Tuning an antibody Fv against a clostridial DUF1858 protein

The site on this DUF1858 domain-containing protein from Clostridia posed a problem of mixed chemistry. Its helices and loops set acidic and basic side chains among aromatic rings, cysteines and glycines, so a binder had to accommodate charged, greasy and backbone surfaces within a small area. All structures and binding effects here were predicted from modelled interfaces, not measured.

Target sequence: MVITKNTLMKDIVEFYPEAYEILARFGIKCLACDGMLNNTLEECAAFHKLDLEKLIKELKQLELPKTDKS

Starting Fv: VH: QVQLQESGPGLVKPSETLSLTCTVSGYSISEYSDWNWIRQPFGKGLEWMGYINAKDRTDFNPSLKNRVTISRDTSKNQFSLKLSSVTAADTAVYYCARPDKDSGLAYWGQGTTVTVSS VL: DIQMTQSPSSLSASVGDRVTITCRASQDISHYLNWYQQKPGKAPKLLIYYTDDLESGVPSRFSGSGSGTDYTFTISSLQPEDIATYFCQQVFSNPLTFGGGTKLEIK

A model of the two together, with the target as the first chain:
Amino acid sequence: MVITKNTLMKDIVEFYPEAYEILARFGIKCLACDGMLNNTLEECAAFHKLDLEKLIKELKQLELPKTDKS
Amino acid sequence: QVQLQESGPGLVKPSETLSLTCTVSGYSISEYSDWNWIRQPFGKGLEWMGYINAKDRTDFNPSLKNRVTISRDTSKNQFSLKLSSVTAADTAVYYCARPDKDSGLAYWGQGTTVTVSS
Amino acid sequence: DIQMTQSPSSLSASVGDRVTITCRASQDISHYLNWYQQKPGKAPKLLIYYTDDLESGVPSRFSGSGSGTDYTFTISSLQPEDIATYFCQQVFSNPLTFGGGTKLEIK
């Protein structure tokens, strides 16, 4: 999927399970808090006072094909 | 410091509507946050009832079967709970609470006991 | 709904003992689990969030661990003031759900 500031958090975590760990590294440690799953990425970043551009950059790495040995 | 305080009638008759208000100080309810109601029957566990956020988005515990309404009054910095069609099973201590931005439910009111009795 | 199964339901221990309480979630909650202490007549107090992060002002004798569905709360050396009921809570998805609680008593 294409991740933008308008993408819902629930769509990101459903499509990319690895997103949970990235979000926790940015300090998002209550996924159900503030209705986060039904908020856009921009809205969640505003609540947590995060750098939206940096958060998007980290999450967009999930869009890339992975080299996987499994 | 953020403080929450519940208020409302302690006794409600069966089939009527339970109505409580949480008064918030030290923080604006217009900021992005979940404003929660949680209840605890005496000697029992905690049940999350629902929340309202700064955009008036709500979510409710499906176990309460659409009996719950949560609303805000930003001019008074308050949010409120209505629980319709109460029975003795709704007798509990009722808490309002909010999460901290980086943790769980860090701010709780002191709790108010509501008894449902004839 | 995510069910939280907490054990034991009650526990007696001596001052200085190591105390362990467990919670099992009905599905993977990816570390989104908190621990609360509740003393009689008081609101719950958040001790630990996100599995193992201590809330500000919480003594270091309290700790948490776990992953997936299985989570553990530990008091390394029980103190008299730790008499309380302890609850876990998942914050992965709504509805938020709590474990049934563990009543901790001093022998």

Antibody residues carry H: for the heavy chain or L: for the light chain and are numbered sequentially along each, not by an antibody scheme. Residues without a prefix belong to the target.

Round 1 tried L:Y50N in CDR-L2. The starting design had no reliable placement on the target, so the tyrosine's contacts were unknown. The variant was predicted to bind more weakly than the start. It found no settled pose either, leaving no contacts to explain the loss.

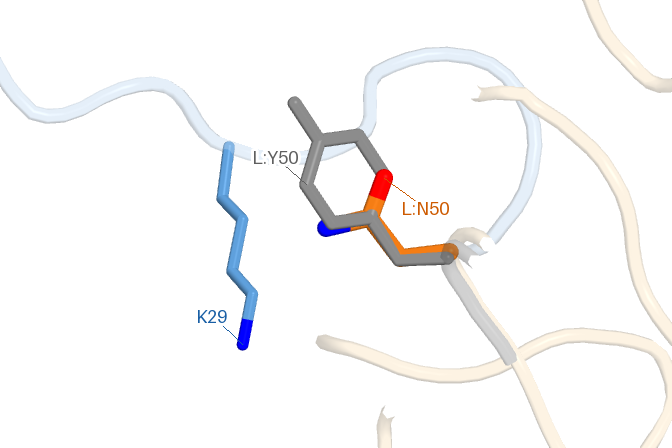
L:Y50N near K29, with the old binder laid onto the new pose, the old side chain in gray, the new one in orange and the target in blue. Dashes in these pictures mark polar contacts in a single prediction; the text follows the consensus of the predictions, so the two can differ.

Round 2 combined L:S30R + L:N94L, in CDR-L1 and CDR-L3, where neither old residue had assignable contacts. Predicted binding moved sharply upward, and the pair became the running best. In a now well-defined pose, L:R30 lay against P17, Y20 and E21 and formed a salt bridge with E21, while L:L94 rested on A32 and L37. Pairing a charge and covering a nonpolar patch could both have helped, but neither change was tested alone.

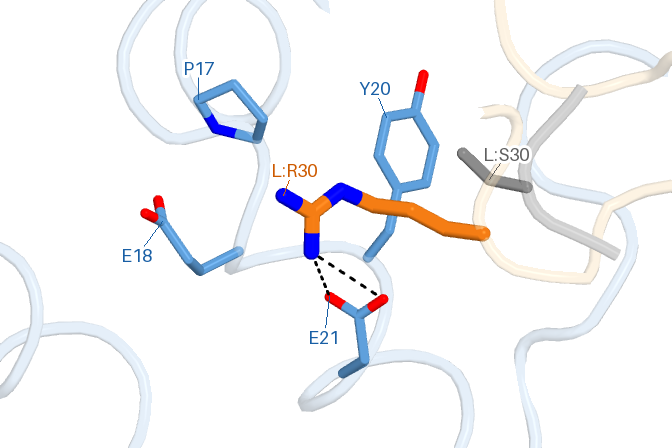
L:S30R with P17, E18, Y20 and E21.

Round 3 tried H:P99W + L:D53E. The CDR-H3 proline grazed C33 and D34, and the CDR-L2 aspartate formed a salt bridge with K29. Modelled binding came out weaker than for the running best. The glutamate kept the bridge and the tryptophan lay against C30 and C33, but H:D102 lost a hydrogen bond to H48. The bulky ring may have displaced CDR-H3, though the longer acid could have shared the blame.

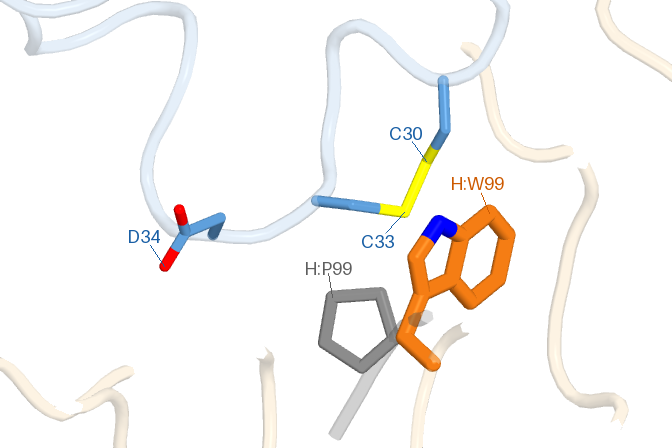
H:P99W with C30, C33 and D34.

Round 4 paired H:P99S + H:K101E in CDR-H3, replacing the proline beside C33 and D34 and a lysine close to the like-charged K49. The variant was predicted to perform on par with the running best, which stayed in place. The serine only brushed C33, and the glutamate settled against F47. H:Y51 gained a backbone hydrogen bond at G35 while L:Y32 lost one at Y20, possibly an even trade.

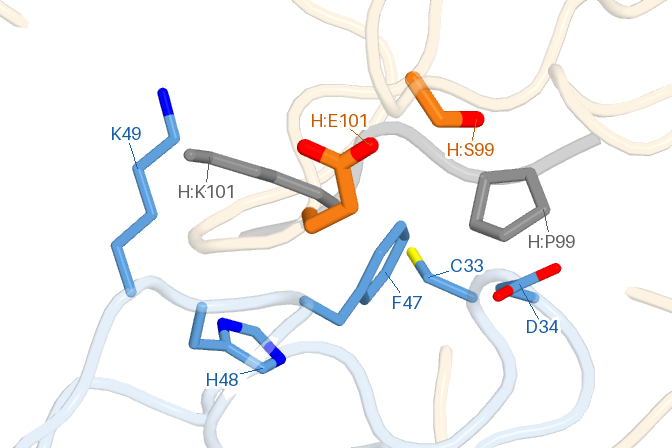
H:P99S + H:K101E with C33, D34, F47, H48 and K49.

Round 5 made L:F92G in CDR-L3, where the phenylalanine lay against Y20 and hydrogen-bonded to it through its own backbone. Next to the running best, computed binding was weaker. Glycine made only faint contact with L31, and L:R30 slipped off P17. Removing the ring and loosening the backbone probably cost the loop its hold on Y20.

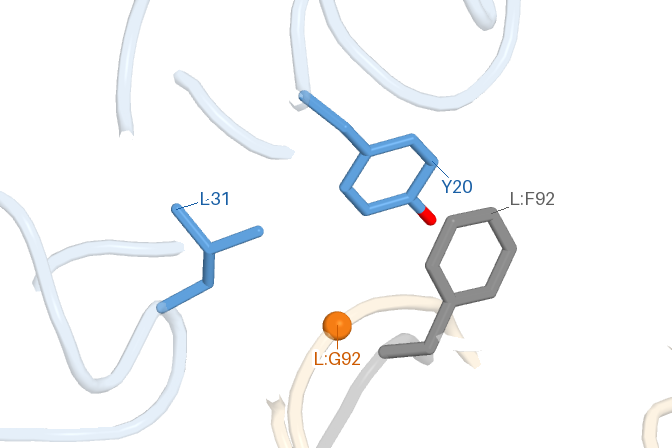
L:F92G with Y20 and L31.

Round 6 tested L:Y32F in CDR-L1. The tyrosine hydrogen-bonded to the backbone of Y20 and I28 and pressed against Y20, K29 and C30. The variant and the running best were predicted to bind about equally. Phenylalanine contacted Y20, K29 and L31 without those hydrogen bonds. The hydroxyl apparently contributed little overall, perhaps because its bonds only repaid the cost of taking it out of water.

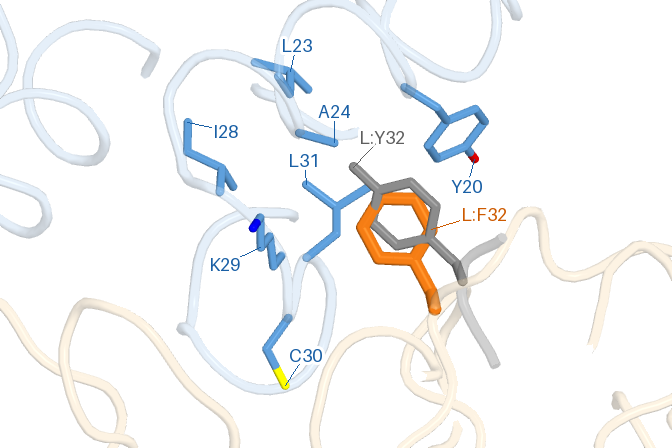
L:Y32F with Y20, I28, K29, C30 and L31.

Round 7 introduced H:S103K at a CDR-H3 serine that lightly touched C30 and C33. Predicted binding moved neither up nor down. The lysine just reached C30 and formed no salt bridge, so its flexible, charged end may simply have stayed in solvent.

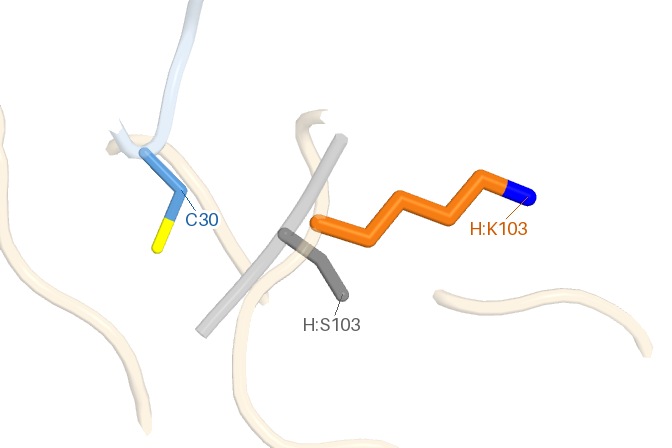
H:S103K beside C30.

Round 8 tried L:Y32V, removing the ring that met Y20, K29 and C30 along with its hydrogen bonds. Modelled binding came out about equal to the running best. Valine kept only the Y20 contact. Elsewhere, H:D59 gained a salt bridge with K10, H:D34 lost its packing against the target's D34, and H:D102 made a backbone hydrogen bond to that residue at the price of bringing two acids together. An aromatic ring seemed dispensable at L:32.

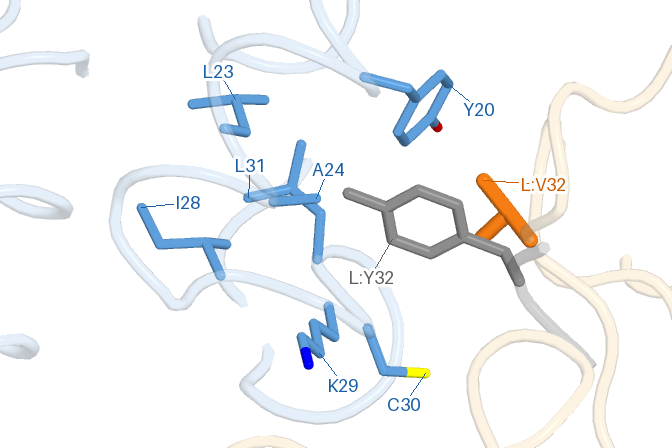
L:Y32V with Y20, I28, K29, C30 and L31.

Round 9 put H:S103W in place of the serine at the edge of C30 and C33. The variant was predicted to perform worse than the running best, and it could no longer be placed reliably on the target. A rigid indole may not have fitted where a flexible lysine could bend away.

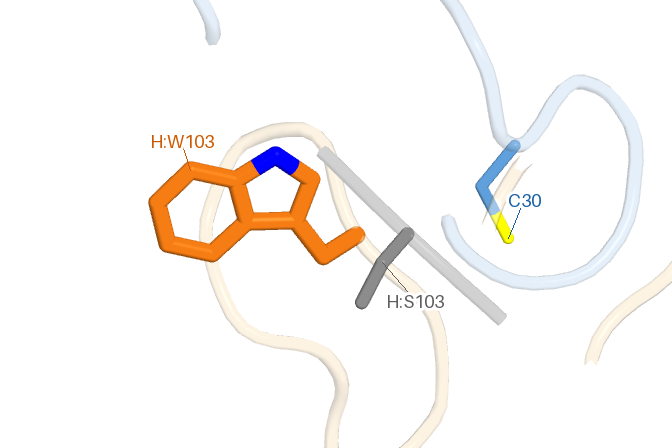
H:S103W beside C30.

Round 10 took H:K101E alone, reversing the charge that sat near K49. In the prediction, it was equivalent to the running best. The glutamate formed a salt bridge with K49, a backbone hydrogen bond to H48 and a contact with F47, while L:R30 lost touch with P17. Turning repulsion into attraction brought no net benefit, perhaps because water screened these charges. The result also suggested that H:P99S had been roughly neutral in round 4.

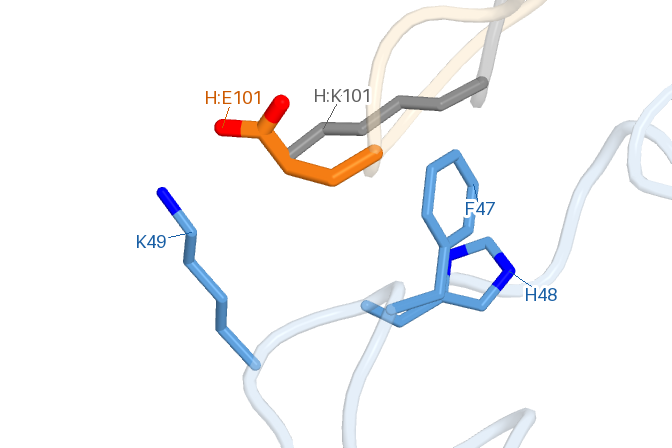
H:K101E with F47, H48 and K49.

Round 11 tried L:Y32L at the tyrosine that spanned Y20, K29 and C30 and bonded to the backbone of Y20 and I28. The variant was predicted to bind tighter and became the running best. Leucine contacted just Y20, and neighbouring L:R30 extended its contacts to E18. Since phenylalanine and valine had been neutral, the gain probably came from leucine's particular reach and shape rather than hydrophobicity alone.

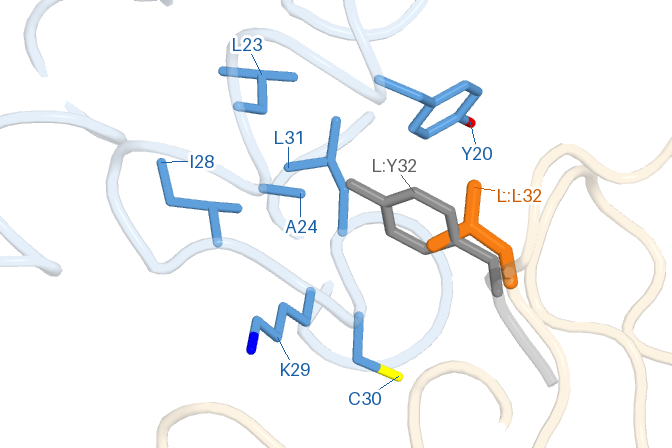
L:Y32L with Y20, I28, K29, C30 and L31.

Round 12 made L:Y50D, replacing a ring that now lay across A24 and K29. The direction of predicted binding was downward. The aspartate only skimmed K29, with no salt bridge. The heavy chain gained contacts at N38 and K10 but lost others at D34 and N39. Together with the asparagine in round 1, this suggested that a short polar group could not replace the tyrosine's broad face, even with a charge opposite to the lysine's.

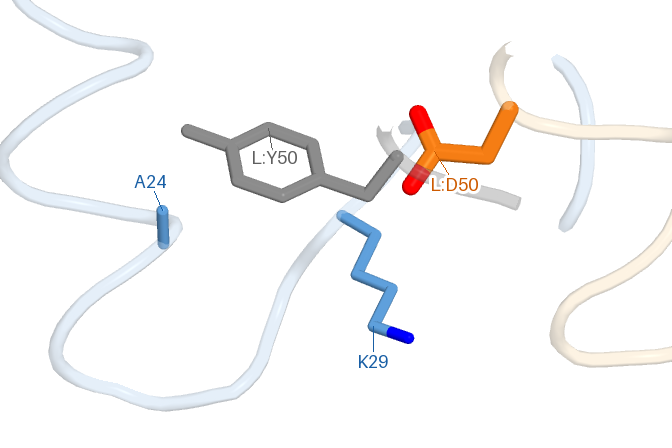
L:Y50D with A24 and K29.

Round 13 tested H:N53L in CDR-H2, where the asparagine hydrogen-bonded to N39. Modelled binding came out far weaker than for the running best. Leucine rested on G35, but H:Y32 lost both its contact with M36 and its own hydrogen bond to N39, and H:D34 lost its packing on G35. A side chain unable to hydrogen-bond probably unsettled the polar network along this target loop.

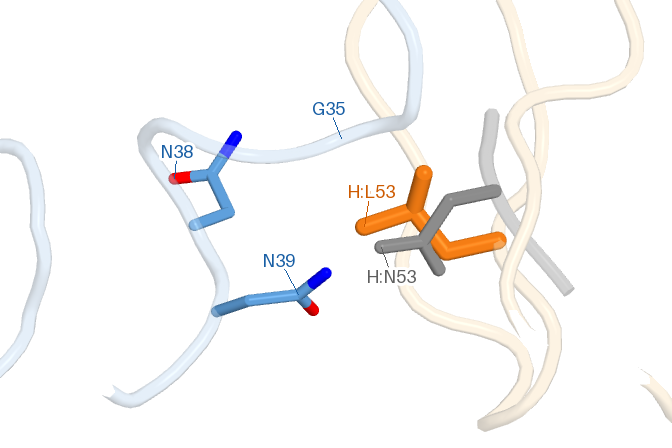
H:N53L with G35, N38 and N39.

Round 14 combined H:D34K + L:F92M. The CDR-H1 aspartate lay against the target's D34 and G35 and hydrogen-bonded to their backbone, despite the like charge on D34. The phenylalanine contacted Y20. The variant was predicted to perform far worse than the running best, and no dependable pose remained. Lysine may have been too long for such a close approach, or methionine a poor substitute for the ring, but the two effects could not be separated.

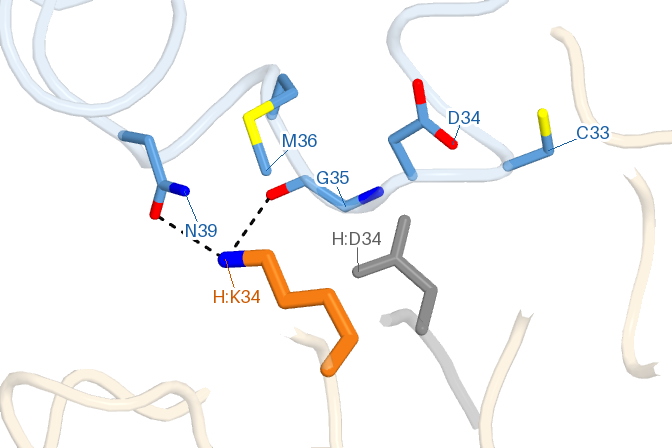
H:D34K with the target's C33, D34, G35, M36 and N39.

Round 15 tried H:D102G at a CDR-H3 aspartate in marginal contact with G27, K29 and H48. Computed binding was equivalent to that of the running best. Glycine skimmed the same residues as well as C30 and D34, and H:K101 came to rest against H48. The acidic side chain evidently added little.

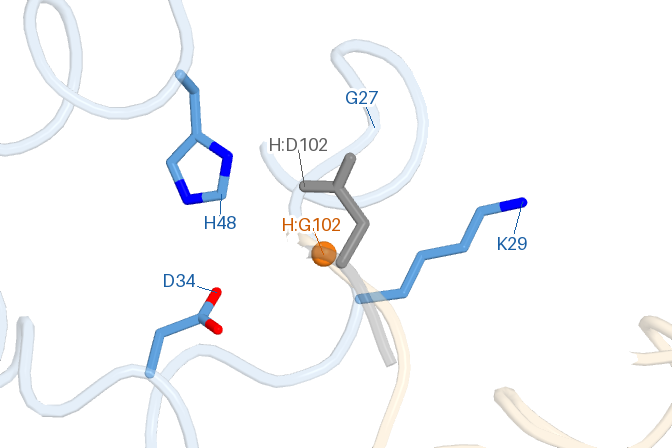
H:D102G with G27, K29, D34 and H48.

Round 16 made H:S103L, with the serine now grazing C30, C33 and D34. The variant was predicted to bind more weakly than the running best. Leucine hardly engaged C30 and C33, and although H:D102 gained contact with H48, H:Y32 lost its hydrogen bond to N39. As with tryptophan, nonpolar bulk seemed to find no pocket here, whereas lysine had been tolerated.

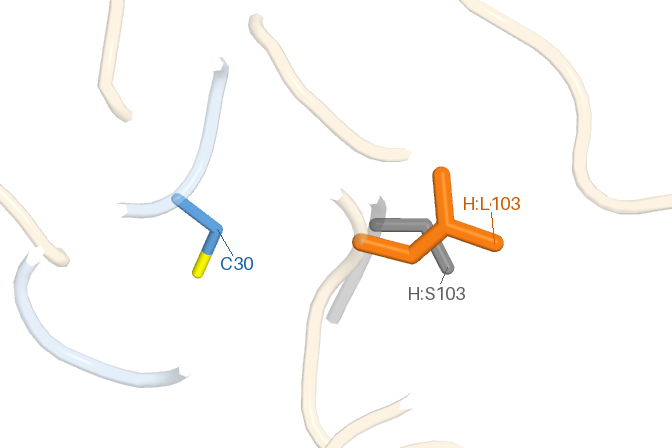
H:S103L beside C30.

Round 17 introduced H:G104R at a CDR-H3 glycine lying just within reach of C30 and C33. Predicted binding went steeply downward. The arginine made no consistent contact with the target. The light chain gained contacts at Y20 and L31, but L:R30 left E18, and H:Y32 left M36 and N39. The glycine had probably provided clearance or a backbone shape that arginine could not, so the interface shifted.

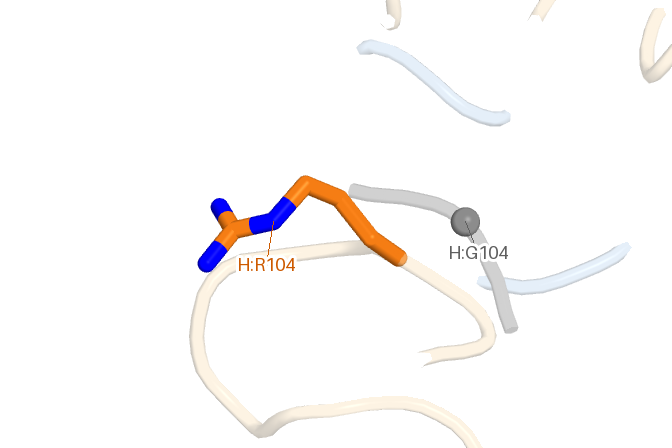
H:G104R, with the old binder laid onto the new pose and no target residue near enough to draw.

Round 18 tested H:D34S, replacing the aspartate that bonded to the backbone of D34 and G35 while sitting near the target's own acid. Modelled binding came out far stronger than for the running best, and the change was kept. Serine hydrogen-bonded to the backbone of C33 and still lay against D34. H:N53 gained a bond to the backbone of G35, while H:Y32 and H:R57 gave up theirs to N39. A small neutral side chain probably relieved the repulsion while still bonding to the loop, without the length of the lysine tried in round 14.

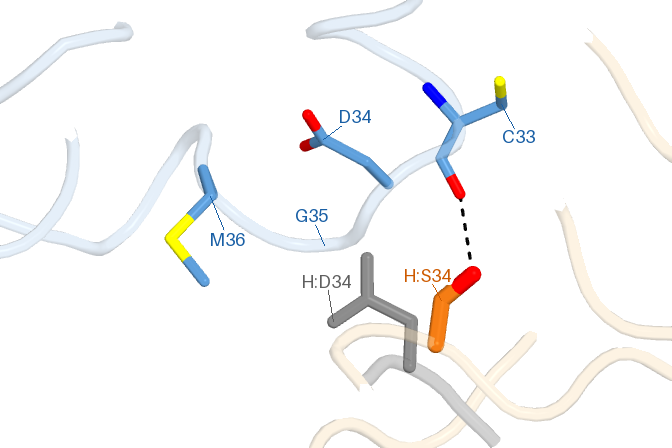
H:D34S with the target's C33, D34, G35 and M36.

The best design overall carried L:S30R + L:N94L + L:Y32L + H:D34S. It had a confidently modelled interface and was predicted to bind far better than the start.

Final Fv: VH: QVQLQESGPGLVKPSETLSLTCTVSGYSISEYSSWNWIRQPFGKGLEWMGYINAKDRTDFNPSLKNRVTISRDTSKNQFSLKLSSVTAADTAVYYCARPDKDSGLAYWGQGTTVTVSS VL: DIQMTQSPSSLSASVGDRVTITCRASQDIRHLLNWYQQKPGKAPKLLIYYTDDLESGVPSRFSGSGSGTDYTFTISSLQPEDIATYFCQQVFSLPLTFGGGTKLEIK

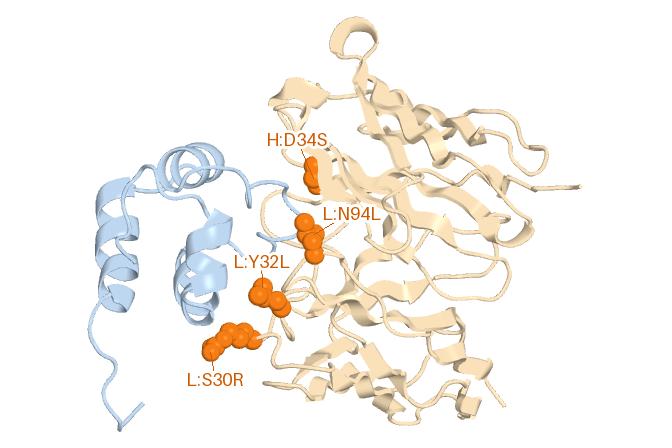
The final complex, with the target in pale blue, the binder in pale orange and the side chains that differ from the start as orange spheres.

On the helical side of the site, the predictions favored nonpolar cover for Y20, from leucine at L:32 and phenylalanine at L:92, and a tyrosine at L:50 across A24 and K29. Arginine at L:30, paired with E21, and leucine at L:94, over A32 and L37, were favored as a pair. The final model also had salt bridges from L:D53 to K29 and H:K55 to E43, and contacts from L:V91, L:L96 and H:P99 around C33, though their individual worth was not established.

Along the loop from C33 to N39, the predictions favored compact hydrogen-bonding side chains, namely serine at H:34 and asparagine at H:53, along with keeping glycine at H:104. They argued against an acid at H:34 facing the target's D34, leucine at H:53, large nonpolar groups at H:103, and giving up the rings at L:50 or L:92 for small residues. Charge changes at H:101, H:102 and H:103 made little predicted difference, even when one added a salt bridge.